Designing a minibinder against the toxin RelE

The starting design is a helical minibinder of 94 residues, modelled against the addiction module toxin RelE from an unclassified Candidatus Omnitrophota bacterium. Every structure and effect described here is computed, not measured.

Target sequence: MRYQLVFTSRAKKDLNRLPASLLDRFTKAFEQIARDPYCGKALKGELHNLFSYRMGDYRIIYQIEKNKVTVIVLKIGHRKDVYK

Starting design: MAEEITEKELKKLAKRFLKRLAKKHGVSYSDLKDEKVRKKIAKKLTEEEKENIEAFLDILDPYSSPKDKGKFILRALLYGDKEAERIQKKLEKQ

This is the structural model for those sequences.
Amino acid sequence: MRYQLVFTSRAKKDLNRLPASLLDRFTKAFEQIARDPYCGKALKGELHNLFSYRMGDYRIIYQIEKNKVTVIVLKIGHRKDVYK
Amino acid sequence: MAEEITEKELKKLAKRFLKRLAKKHGVSYSDLKDEKVRKKIAKKLTEEEKENIEAFLDILDPYSSPKDKGKFILRALLYGDKEAERIQKKLEKQ
């Protein structure tokens, strides 16, 4: 069963800032998440119900709404760029 | 429209996590503002606790509210006070 992806305002900003050279990789990552959203790492504690998908130095943070067959993409980040 | 988690809500969840972490280590949330307390707790962090801190730092927007105490405490627990100070100062300049 394929999930629909919905992007928050934050995630849309993150998506628009991605290098063009990485677009194909992110497309494949989103397609994998859409086909099997449980392929990401389930976060624990206060962040339960959230998932993290690692793609190199980037992370896609998302939520699964199983009843709506929908993945909500919350954030796409490259943590090392913040600290350089 | 899909439910969106705001930065304000994420900061609330981070504060809740820090309160729980403080309680586990026998201190209060306000005690985490003390460098000596942060250093003691950092030495005792479990791998799960470190992973939770990393997850919060990944999801929180570093450029929003760069002086937020919760973000500073999370960085200080994971990287140490000197590195947390350096990161905060760098973010404040952007």

The binder's fourth helix lies at the center of the interface. Its A55, F56 and I59 rest on target L43, L47 and I61, while E51 forms a salt bridge with target K41 and D58 pairs with target R59 and R79. The first helix meets target E46, the last two helices meet the target's C-terminal end, and the N-terminal loop runs past target T8 and I72. Each design is compared with the best so far, called the reference, which is initially the starting design. Replacements are always in the binder.

Design 1 is E4→P + F56→W. In the N-terminal loop, E4 touches target T8 and hydrogen bonds to the backbone of target S9, while F56 rests on target L47. The pair is predicted to bind far more weakly. No reliable bound arrangement emerges, so neither the stiffer loop nor the larger ring can be singled out.

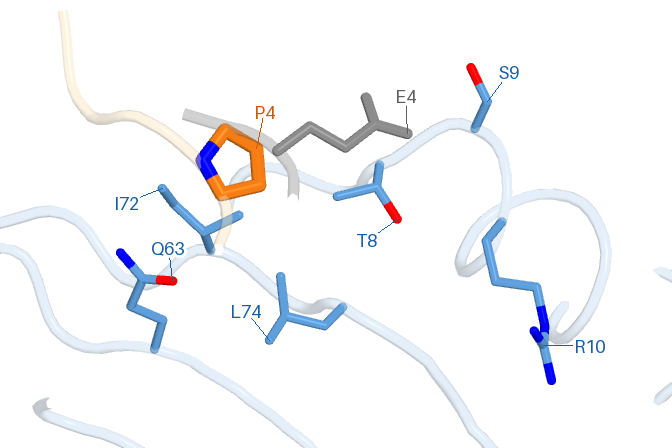
E4→P near target T8, S9 and I72, with the old side chain gray, the new one orange and target residues blue. Here and below, any dashes link polar atoms that lie close in one sampled model; the text follows the consensus of the predictions, so the two can differ.

Design 2 combines E54→R + K90→N. E54, in the fourth helix, grazes target R79, and K90, in the sixth, lies against target K84 and bonds to its backbone. The calculation strongly disfavors this design and cannot place it with confidence. Repulsion between the new arginine and target R79 is one possible cause.

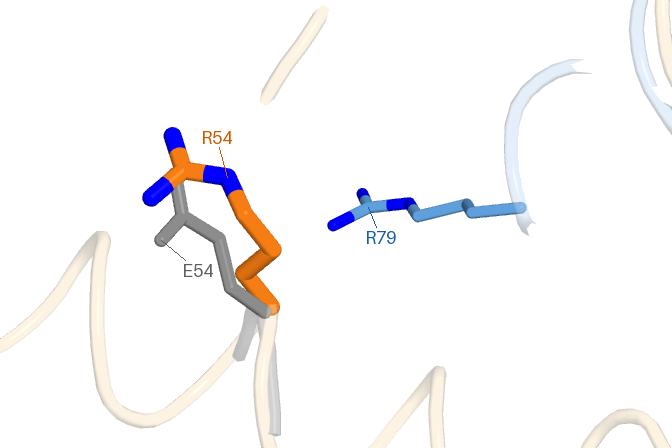
E54→R beside target R79, with the variant laid onto the earlier pose.

Design 3 carries K39→E + N52→D. K39, in the third helix, has no steady partner, and N52, in the fourth, only brushes target K44. Predicted affinity is much lower, and the placement is uncertain. Both replacements make the binder more negative, but the sparse contacts do not explain the loss.

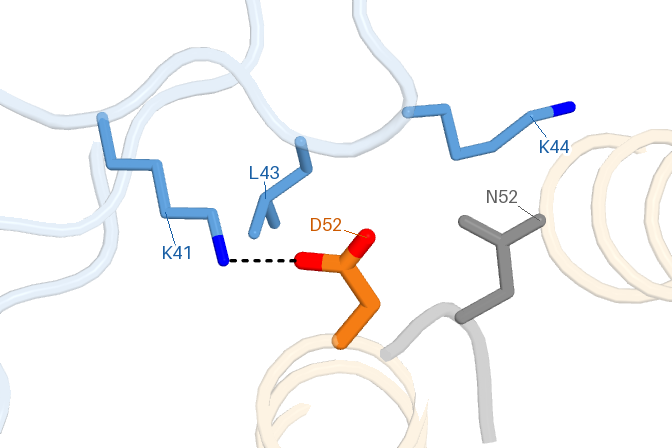
N52→D near target K41, L43 and K44.

Design 4, E54→D + I59→E, shortens the acid near target R79 and changes the isoleucine resting on target I61. It is expected to hurt badly, and no dependable pose is found. A carboxylate at position 59 would probably have to shed water to enter hydrophobic surroundings, although the shorter acid at 54 may also contribute.

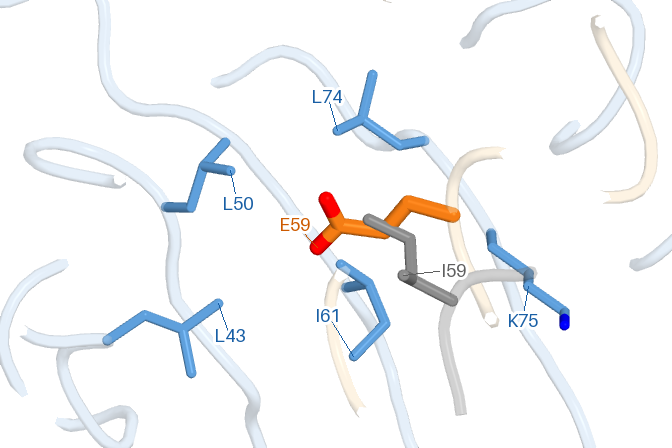
I59→E among target L43, L50, I61 and L74.

In design 5, E54→K + Y79→S, the glutamate near target R79 changes along with a fifth-helix tyrosine that hydrogen bonds to that arginine and leans on target Y83. The replacements are predicted to weaken binding greatly, leaving the complex poorly defined. Lysine may repel the arginine, and serine is probably too short to make the tyrosine's contacts.

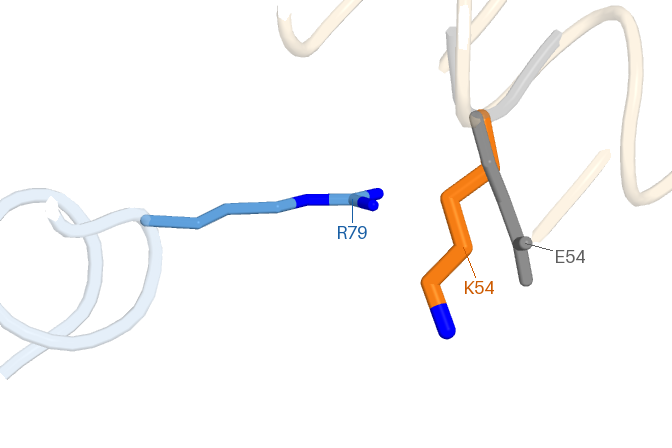
E54→K beside target R79, overlaid on the earlier pose.

Design 6 is R16→Y + F56→W. R16, in the first helix, lies against target E46, and F56 against the neighboring target L47. This pair is strongly disfavored and has no trustworthy pose. Removing a positive charge beside the target's glutamate may be costly, but its effect cannot be separated from the tryptophan's.

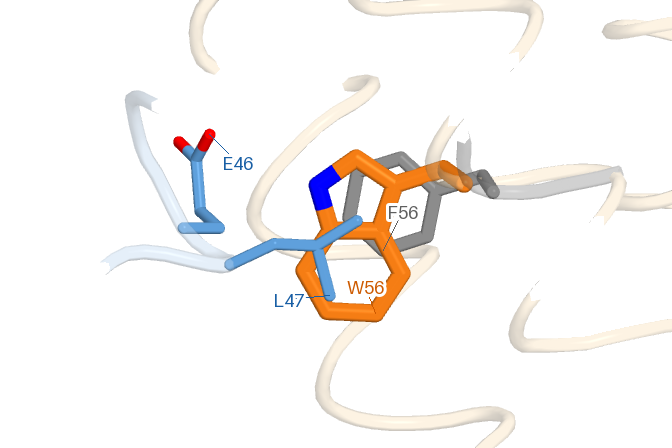
F56→W near target E46 and L47, overlaid on the earlier pose.

Design 7 introduces I5→E + D58→S. I5 lightly touches target L50, Q63 and L74, while D58 forms salt bridges with target R59 and R79. Predicted affinity falls steeply, and the binder finds no settled position. Serine cannot supply the charge those arginines pair with, and glutamate is probably a poor neighbor for the leucines.

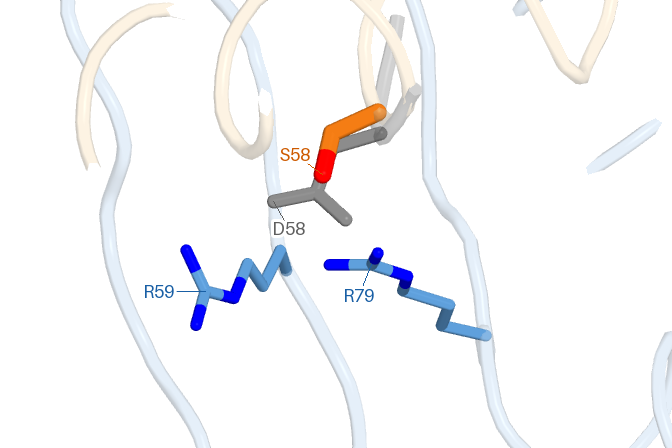
D58→S near target R59 and R79, overlaid on the earlier pose.

Design 8, E4→L + R20→T, replaces the glutamate at target T8 and S9 and the first-helix arginine paired with target E46. It is predicted to bind much more weakly, with no reliable geometry. Threonine is short and neutral, so loss of the salt bridge is a plausible contributor.

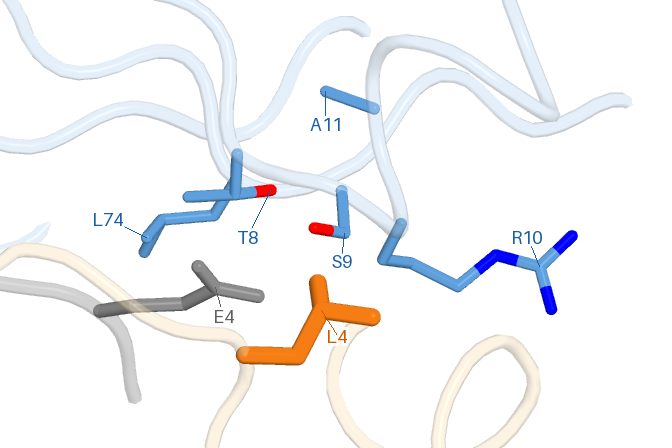
E4→L near target T8, S9 and R10, overlaid on the earlier pose.

Design 9 makes E54→L + Y63→F. E54 is at the edge of target R79, and Y63, in the loop after the fourth helix, touches target V82. The calculation disfavors the pair heavily and leaves its placement unresolved. The missing charge, the missing hydroxyl or both could be responsible.

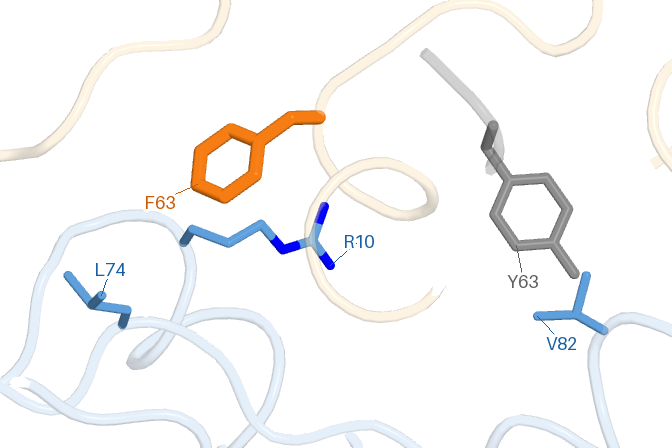
Y63→F near target R10, L74 and V82, overlaid on the earlier pose.

Design 10, E48→D + I59→V, shortens two fourth-helix side chains, which touch target K44 and I61 respectively. It is predicted to bind more tightly and becomes the reference. D48 has no steady contact, but V59 keeps target I61, adds target L47 and hydrogen bonds through its backbone to target K75. The backbone of I5 gains a bond to target Q63, while A2 leaves target V6 and I72 and E4 loses its bond to target S9. A smaller, still hydrophobic residue at 59 may let the helix seat better, though neither replacement is tested alone.

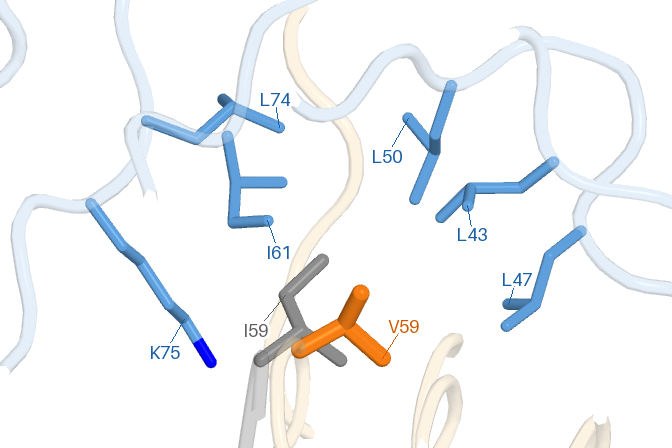
I59→V among target L47, L50, I61 and K75.

Design 11 adds R16→L + F56→W to this reference, at the residues touching target E46 and L47. It is expected to hurt severely, and no convincing complex forms. As in design 6, a lost positive charge and an enlarged ring come together, so the cause remains ambiguous.

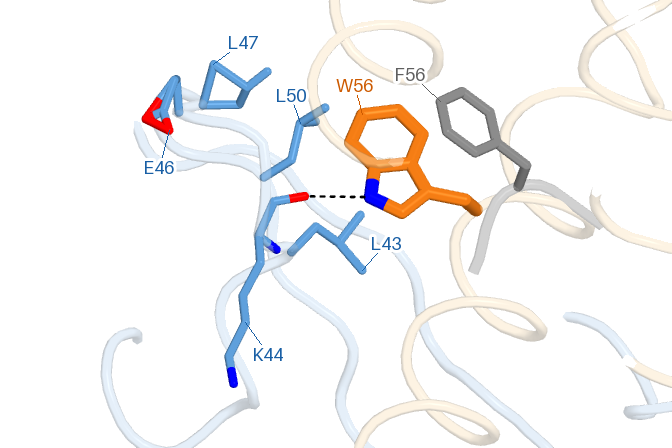
F56→W near target L43, E46, L47 and L50.

Design 12 is E3→K + L60→M. The backbone of E3 bonds to target Q63, and L60, at the end of the fourth helix, skims target K75. Predicted affinity is essentially unchanged, so the reference stays. K3 only brushes target Q63 and L74, and M60 remains peripheral. I5 trades its bond to target Q63 for contact with target L50, and L91 reaches target V82, so gains may offset losses.

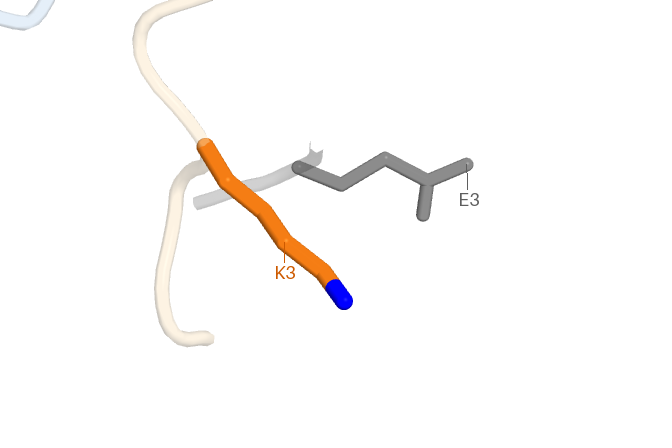
E3→K, with the old binder laid onto the new pose and no target residue near enough to draw.

Design 13 carries E4→N + E54→W. In the reference, E4 touches target T8 and E54 forms a salt bridge with target R79. Binding is predicted to weaken sharply. The binder shifts, N4 has no steady partner, and W54 lies on target R59 and R79, bonding to the latter's backbone. Contacts with target K44 appear, but I5 loses its bond to target Q63 and V59 leaves target L47. Every replacement of E54, even aspartate, has accompanied a large predicted loss, suggesting that both charge and reach matter, although each came with a second change.

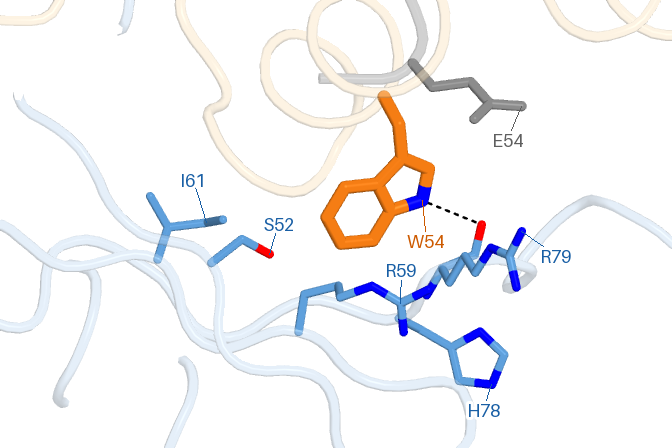
E54→W near target R59, H78 and R79.

Design 14, E4→V + L60→M, changes the glutamate on target T8 and the leucine grazing target K75. The calculation shows no real preference, and neither replacement is kept. V4 rests on target I72, M60 still hardly reaches target K75, and the backbone of M1 bonds to target K68. An acid at position 4 appears dispensable in this setting.

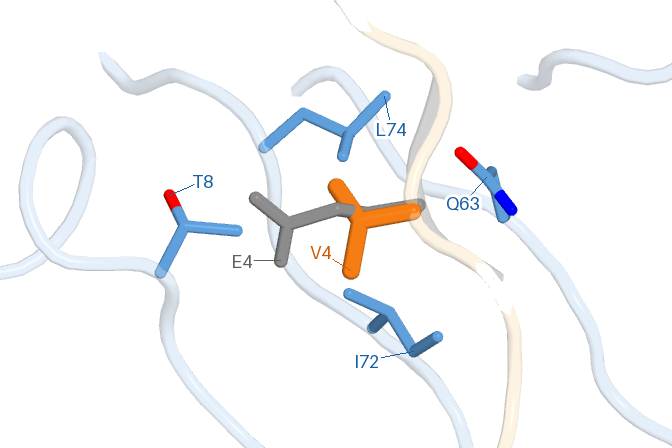
E4→V near target T8, Q63, I72 and L74.

Design 15 makes Y79→F + R86→K. Y79 leans on target Y83, while R86, in the sixth helix, lightly touches target Y83 and K84. Predicted binding is about the same, and the reference stands. F79 keeps the ring contact, suggesting that the hydroxyl is unnecessary here, and K86 has no stable partner. The binder shifts, gaining N-terminal contacts with target E65, K68 and I72 but losing the salt bridges from E54 to target R79 and from D61 to target R10.

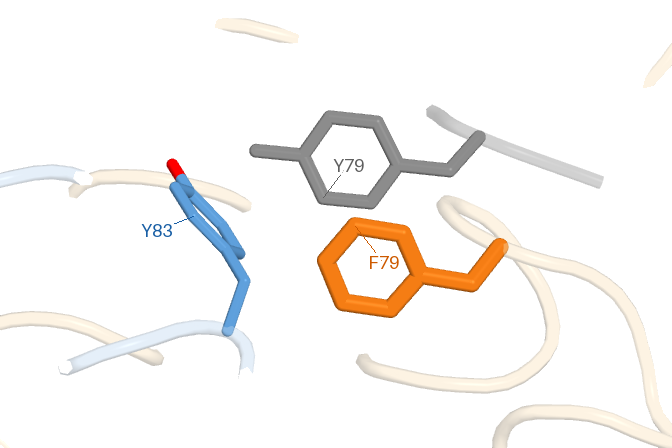
Y79→F beside target Y83.

Design 16 is A55→Q + P62→G. A55 sits on target L43, and the loop residue P62 has no lasting contact. The pair is predicted to strengthen binding and is carried forward. Q55 still touches target L43, but also lies along target K44 and hydrogen bonds to its backbone. D48 and E51 close around that lysine, E51 forming a salt bridge. G62 just brushes target K75, while V59 loses target L47 and D61 loses its salt bridge with target R10. Glutamine's reach and polar tip may anchor the target loop, although glycine's flexibility could also contribute.

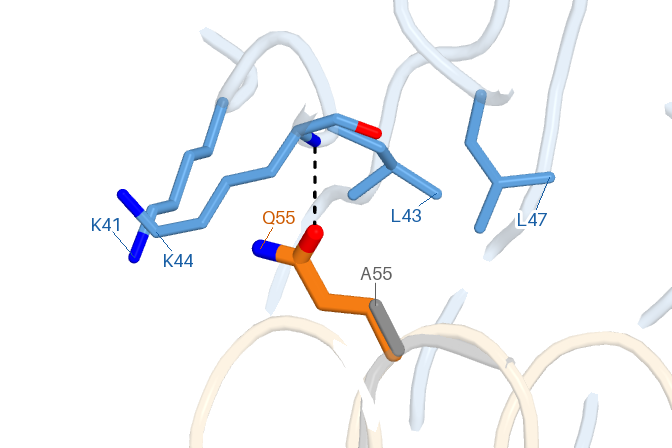
A55→Q near target K41, L43, K44 and L47.

Design 17 introduces N52→W + Y63→W. In the new reference, N52 rests against target K44 and Y63 against target R10. Predicted affinity is far lower. W63 touches target R10 and L74, and D58 gains a salt bridge with target R79, but W52 scarcely reaches target K44. D48 and E51 no longer nestle against that lysine, and E3 loses its bond to target Q63. Bulk at position 52 may disrupt the polar cluster, though W63 could share the responsibility.

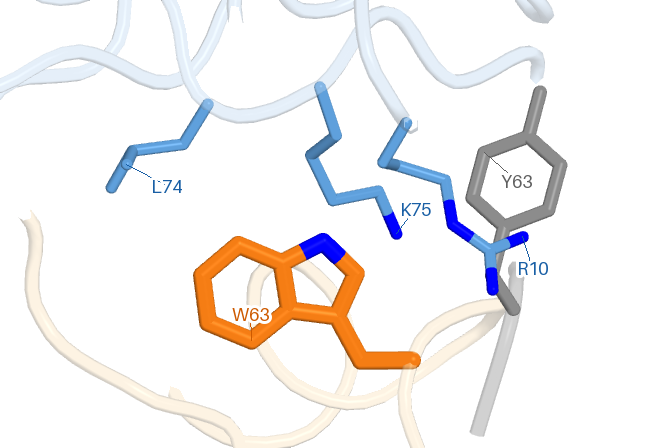
Y63→W near target R10, L74 and K75, with the old binder laid onto the new pose.

Design 18 applies E4→P + F56→W to the current reference, where E4 touches target T8 and I72 and F56 touches target L47. The calculation favors it, and it becomes the reference. P4 and W56 keep those partners, A2 gains target E65, and V59 returns to target L47. Proline may hold the loop in a suitable shape, and tryptophan may cover the leucine more fully. The same pair is strongly disfavored in design 1, so its predicted effect depends on the replacements accepted since then.

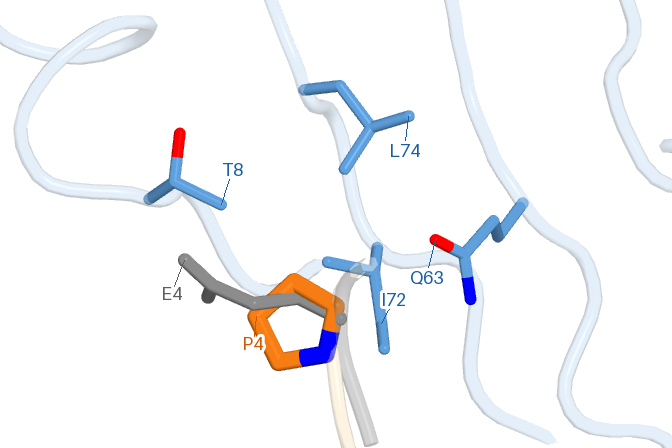
E4→P near target T8, Q63, I72 and L74.

Design 19 is E3→I + K90→L. E3 bonds through its backbone to target Q63, and K90 now touches target V82. The pair is expected to make little difference and is not kept. I3 preserves the bond, which needs no particular side chain, and L90 lies on target Y83, apparently an even exchange.

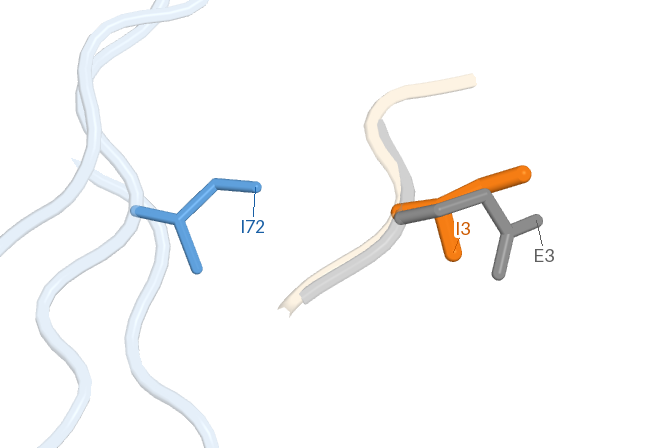
E3→I beside target I72.

The best design overall is design 18, which carries E4→P + E48→D + A55→Q + F56→W + I59→V + P62→G. It is predicted to bind far more tightly than the starting design, and its interface is modelled with confidence.

Final sequence: MAEPITEKELKKLAKRFLKRLAKKHGVSYSDLKDEKVRKKIAKKLTEDEKENIEQWLDVLDGYSSPKDKGKFILRALLYGDKEAERIQKKLEKQ

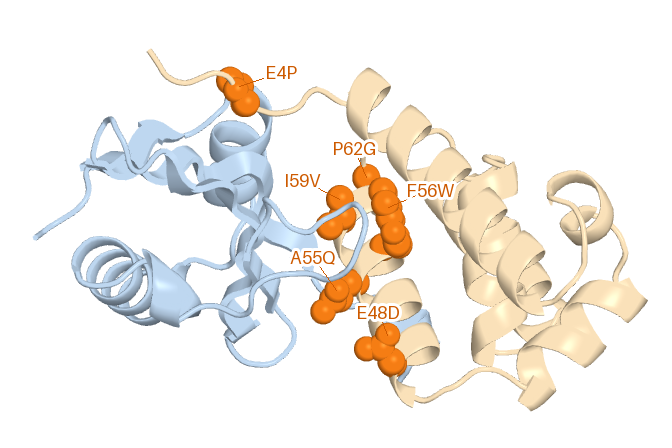
The whole final complex, with the target pale blue, the binder pale orange and side chains that differ from the start as orange spheres.

Against this target, the predictions favor a central helix with a hydrophobic middle and acidic flanks. W56 and V59 cover the patch at target L47 and L50. D48, E51, N52 and Q55 surround target K44, with E51 also pairing with target K41, while E54 and D58 pair with target R79 and R59. From the first helix, R16 and R20 supply positive charge at target E46.

At the edges, the predictions favor backbone hydrogen bonds from the N-terminal loop to target Q63 and K68, and from the end of the central helix and its following loop to target K75 and R10. Proline at 4 and glycine at 62 suit this arrangement, as does an aromatic ring at 79 against target Y83, while positions 3 and 60 tolerate the alternatives tried. The calculations disfavor designs that put a charge at 59 or bulk at 52, or that replace E54, D58, R16 or R20. Because all replacements come in pairs, these preferences are inferences, and a pair disfavored in one setting can be favored once the rest of the interface has changed.